# Tuning a minibinder against peptide deformylase

The target is peptide deformylase from Actinomycetota: MARGDKKEEREKAERETRRKLAQAQIRQFPDPVLRSETRPILEFDEELKALALRMLELADDAVGAGLAAPQIGLLRKFVVISLRDDEPWLAMANPEILQASEETEVGGEGCLSLDILLRSGHSVPVERNVEITVRWQDVEGETHEEVFRDMDARIVQHELDHLNGILTVDRATPEERRSALRILRERIT

The starting design is a 90-residue minibinder: MPRRGRTSISAMNFDQLAKSFDRMIEIAENPKSKPELASKAVINATYILANMRRVRKLDAADGESPEDLEAKLRIIEAKERELAAVTAAR

The site has two main parts. The binder's N-terminal loop reaches in beside target A65, G110 and H158, then passes the acidic D60 and D85. The binder's second helix lies across target P88, W89 and L56 and extends toward a charged helix bearing E14 and R18.

All structures here are computer models, and every effect on binding is predicted from them rather than measured.

## 1. R6W, N44M and Y47K

Together, R6W, N44M and Y47K are predicted to destabilize the complex severely. In the starting design, binder R6 forms a salt bridge with target D85, N44 hydrogen-bonds to the target's W89 backbone, and Y47 hydrogen-bonds to target D60 and D61. The mutant cannot be placed reliably, and the blame cannot be divided among its substitutions.

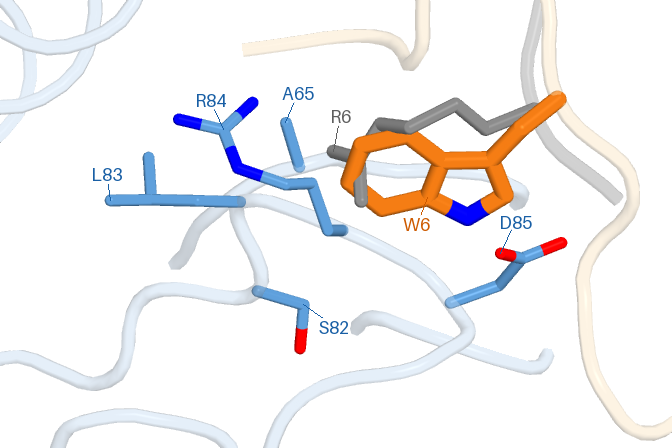
R6W near target S82 and D85, with the old side chain gray, the new one orange and target residues blue. The close-ups each come from a single predicted structure, whose polar contacts are dashed; only those that persist from model to model count as bonds in the text.

## 2. I9K

With I9K, predicted affinity falls. Binder I9 sits in the N-terminal loop and hydrogen-bonds to target D60 through its backbone. Lysine could in principle do the same, and without a dependable model of the mutant, the loss remains unexplained.

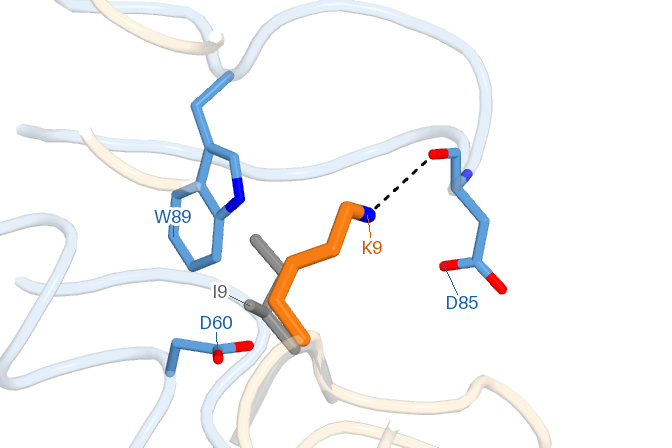
I9K with target D60, D85 and W89.

## 3. N44Y

The N44Y mutant is predicted to bind more weakly. Binder N44, on the second helix, rests against target P88 and W89 and bonds to the W89 backbone. Tyrosine may be a poor stand-in for that amide, although the mutant's position is too uncertain to confirm this.

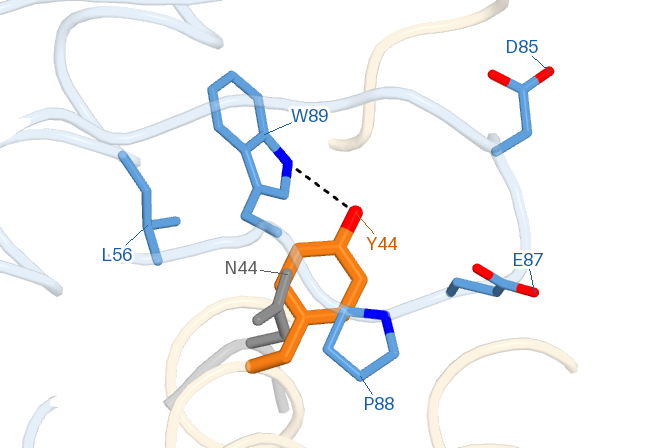
N44Y with target L56, P88 and W89.

## 4. Y47I, L58I and D59Q

Predicted affinity drops sharply with Y47I, L58I and D59Q, all on the second helix. They remove the hydroxyl that bonds to target D60 and D61, reshape a side chain touching target E14, and erase a charge paired with target K7. Any of these could matter, and no trustworthy bound arrangement emerges.

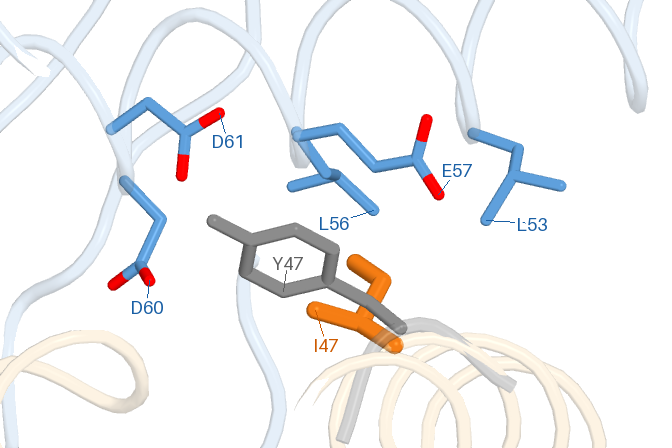
Y47I with target L56, E57, D60 and D61.

## 5. N44Q

N44Q is predicted to stabilize the complex, making this the best design so far. Glutamine keeps the hydrogen bond to the target's W89 backbone and the contact with P88, though it no longer packs against W89. Binder L37 now also touches target P88. The longer amide may preserve the bond while letting the helix settle more comfortably.

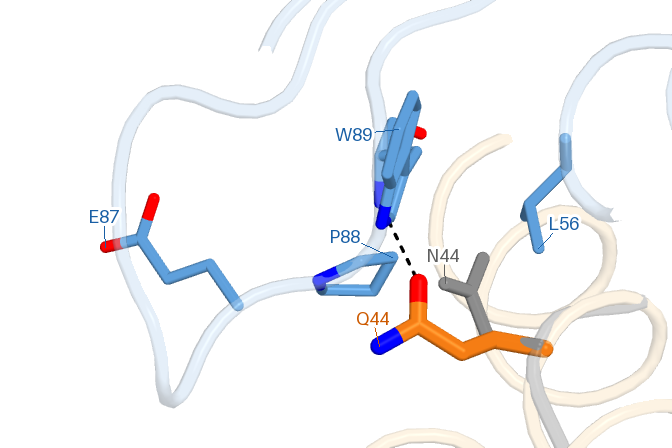
N44Q with target L56, P88 and W89.

## 6. I9F

Adding I9F to the N44Q design makes predicted affinity fall steeply. Phenylalanine retains the backbone bond to target D60 and adds packing there, but neighboring binder S10 loses its hydrogen bonds to D60. Binder S39 also loses its bond to target E140. The ring seems to gain contact at the expense of more useful polar interactions.

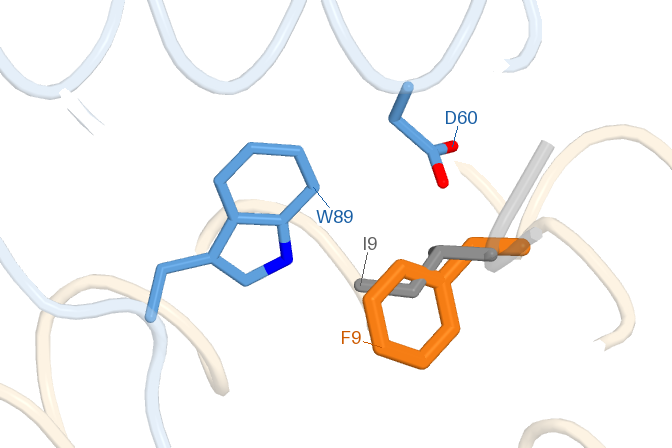
I9F with target D60 and W89.

## 7. P2K and K40M

The mutant carrying P2K and K40M is predicted to bind much more tightly, and both substitutions carry forward. Binder K2 adds a backbone hydrogen bond with target G110, which proline has no NH to donate, and gains contact with target V63 and L112.

On the second helix, K40 touched only target P88, whereas M40 nestles against A52, W89 and A91. A flexible, uncharged side chain plausibly suits that hydrophobic patch, but this mutant does not separate the two contributions.

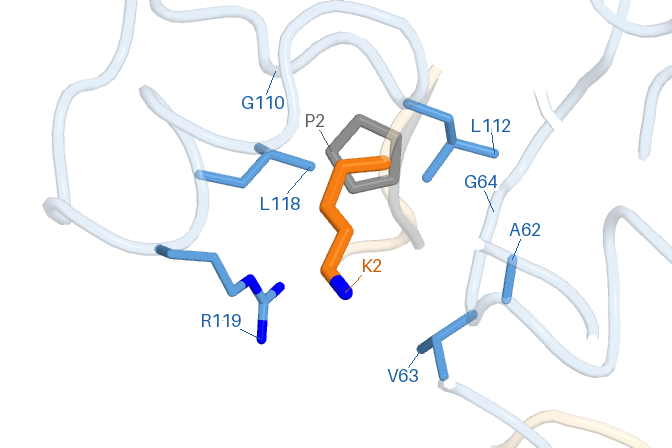
P2K with target V63, G110, L112 and L118.

## 8. I9F

In this new background, I9F is predicted to destabilize the complex. The ring again leans on target D60 while binder S10 loses a hydrogen bond to it, suggesting the same disturbance of the loop. Binder K34 also loses its salt bridge with target E146, and Q44 its contact with target P88.

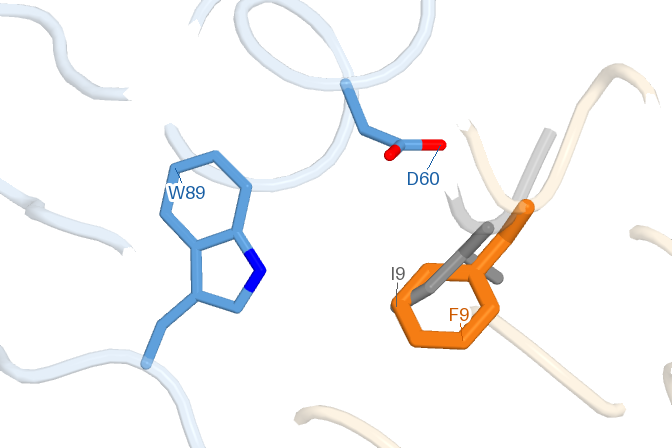
I9F beside target D60 and W89.

## 9. A11Y, Q44Y and R54E

Combining A11Y, Q44Y and R54E greatly lowers predicted affinity. The binder shifts on the target. Its Y11 rests against target R15, while Y44 gives up the W89 backbone bond and meets target R54 instead. The binder's own R54 had paired with target E14, and the replacement glutamate finds no lasting partner. Binder S10 also loses its bonds to target D60, so the disruption is widespread.

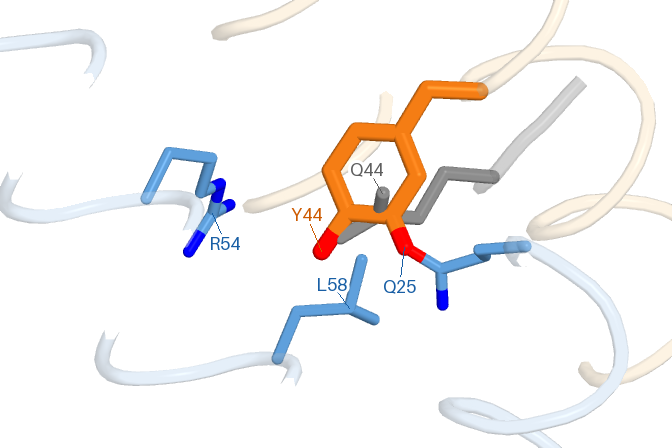
Q44Y with target Q25, R54 and L58, with the old binder superimposed on the new pose.

## 10. I9N

The I9N mutant is predicted to bind more weakly. Its backbone bond to target D60 survives, but binder S10 loses a hydrogen bond to D60 and Q44 loses contact with target P88. Charged, aromatic and small polar replacements have now all fared worse, so isoleucine may help shape this loop.

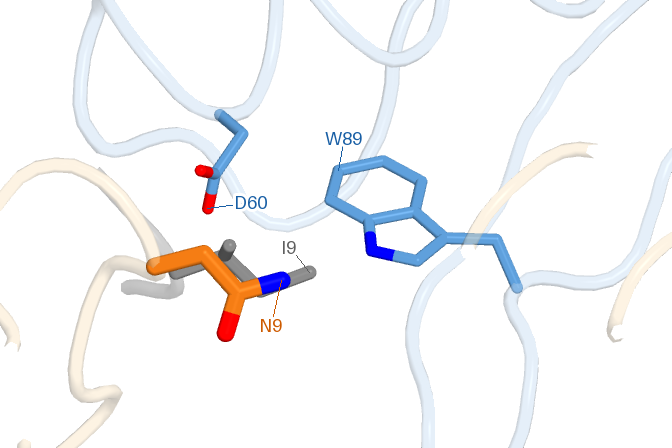
I9N with target D60 and W89.

## 11. I27D, M40L and Y47K

A large fall in predicted affinity follows I27D, M40L and Y47K. Aspartate puts a charge where the first helix touched target P88, leucine brings a branched shape to the target's A52 patch, and lysine removes the ring lying against target L56 and E57. Each is a plausible cost, but the mutant's placement is too doubtful to choose among them.

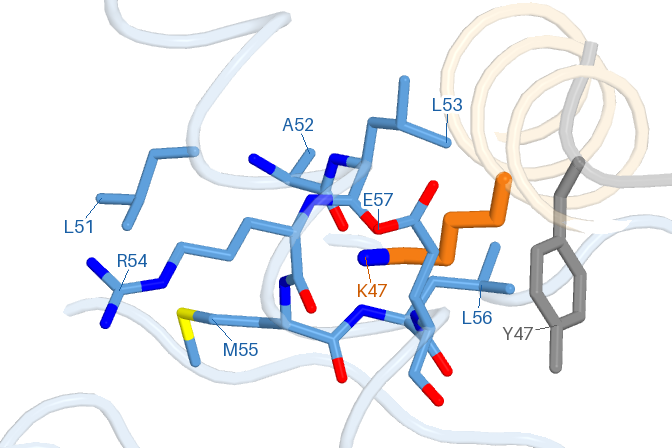
Y47K with target L53, L56 and E57, with the mutant superimposed on the earlier design's pose.

## 12. K2S and L58V

K2S with L58V leaves predicted affinity about the same, and neither is kept. Binder S2 maintains the backbone bond to target G110 and still touches L118, hinting that lysine's long side chain is dispensable. V58 only grazes target R10 and E14, where leucine had no consistent contact, and binder R54 loses its salt bridge to E14.

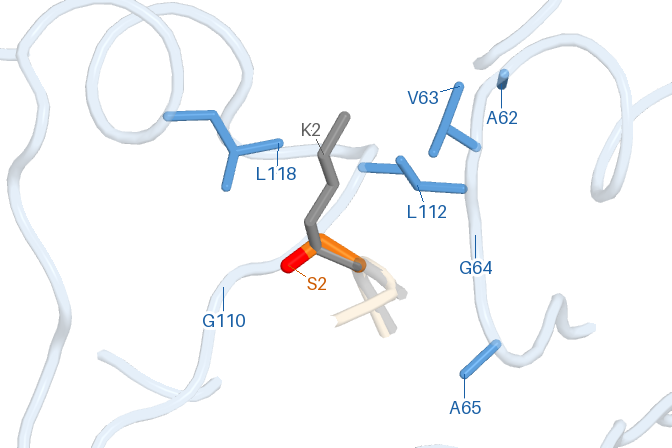
K2S with target V63, G110, L112 and L118.

## 13. K2P, L58K and D68E

Predicted affinity rises substantially with K2P, L58K and D68E, and all three enter the best design so far. The restored proline touches target G110 and L118 but gives up the backbone bond. Binder K58 forms a salt bridge with target E14, while position 68, on the third helix, has no steady partner on the target before or after.

Elsewhere, binder R23 gains a salt bridge with target D86, and S8 and I9 settle against target D60, though contacts with target E140 are lost. The K58 charge pair is an appealing explanation, but it is not tested alone.

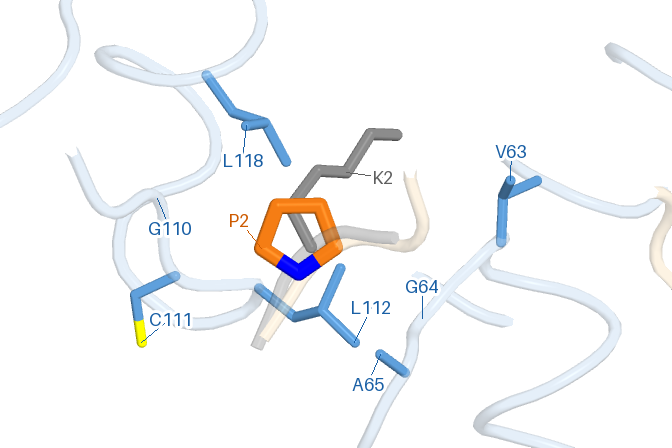
K2P with target V63, G110, L112 and L118.

## 14. L37H

L37H makes little difference to predicted affinity and is not retained. On the second helix, histidine keeps leucine's contact with target P88 and adds one with E87. Meanwhile, binder M24 loses contact with E87 and R23 loses its salt bridge to target D86, so the changes may cancel.

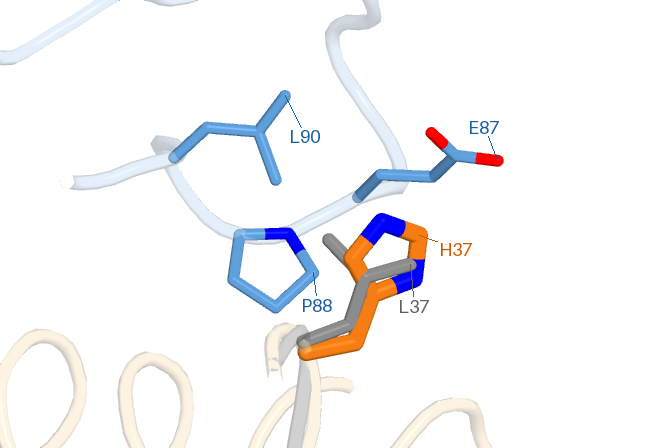
L37H with target E87, P88 and L90.

## 15. A11D, E36N and Q44F

The combination of A11D, E36N and Q44F is predicted to destabilize the complex. Binder D11 gains salt bridges with target R15 and R18. N36 removes a negative charge near target D138 and E146 but loses a hydrogen bond to H144. F44 packs against target L56, P88 and W89 without bonding to the W89 backbone. The lost hydrogen bonds may outweigh the improved charge matching.

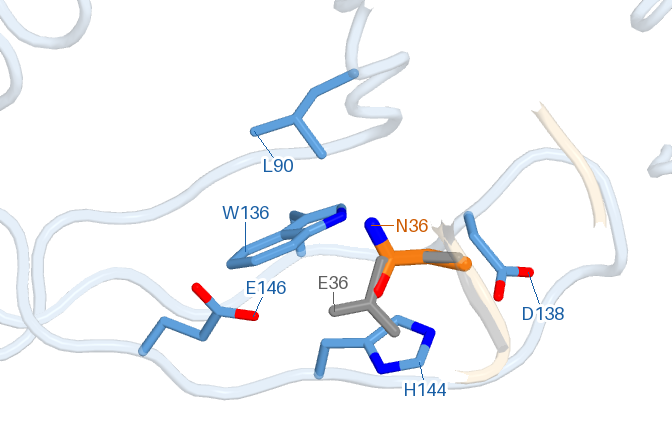
E36N with target L90, D138, H144 and E146.

## 16. P2R

The P2R mutant is predicted to bind about as tightly as the best design so far, so proline stays. Arginine restores the backbone bond to target G110 and keeps the packing against G110 and L118. Either that bond adds little, or proline's rigidity compensates for its absence.

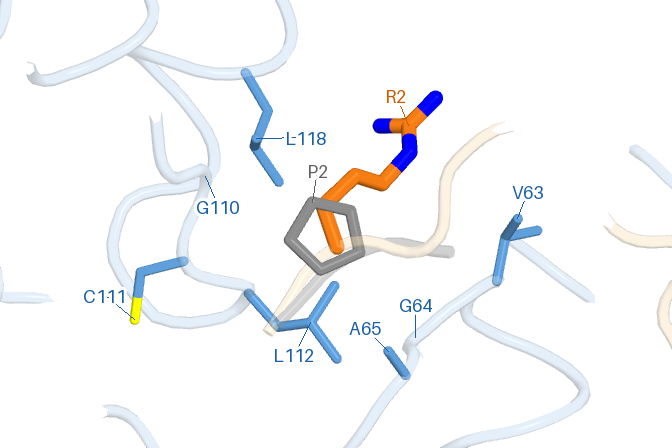
P2R with target V63, G110, L112 and L118.

## What this target wants from a binder

The best design overall is mutant 13: MPRRGRTSISAMNFDQLAKSFDRMIEIAENPKSKPELASMAVIQATYILANMRRVRKKDAADGESPEELEAKLRIIEAKERELAAVTAAR

It differs from the start by K40M, N44Q, L58K and D68E and is predicted to bind much more tightly, with a confidently modelled interface.

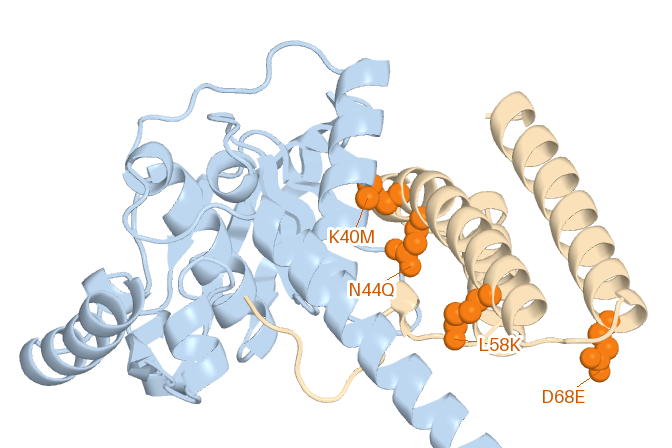
The whole final complex, with the target pale blue, the binder pale orange and side chains that differ from the start as orange spheres.

In the N-terminal loop, the predictions favor a network of polar contacts. Binder M1 bonds to the backbone of target A65 and G66, R3 and R6 pair with target D60 and D85, and S10 hydrogen-bonds to target D60 and D61, though none is varied alone. Position 9 prefers isoleucine to every replacement tried, while position 2 appears tolerant.

Along the second helix, the clearest preference is glutamine at position 44, offering an amide to the target's W89 backbone. Combined substitutions also point to methionine at 40 for the hydrophobic patch, tyrosine at 47 for packing and hydrogen bonding around target D60, and a positive charge at 58 facing target E14.

The predictions argue against aromatic rings at binder positions 9 and 44, and every mutant lacking Y47 fares far worse, though always with other substitutions present. They also caution against adding contacts at the cost of the hydrogen bonds to target D60 and W89.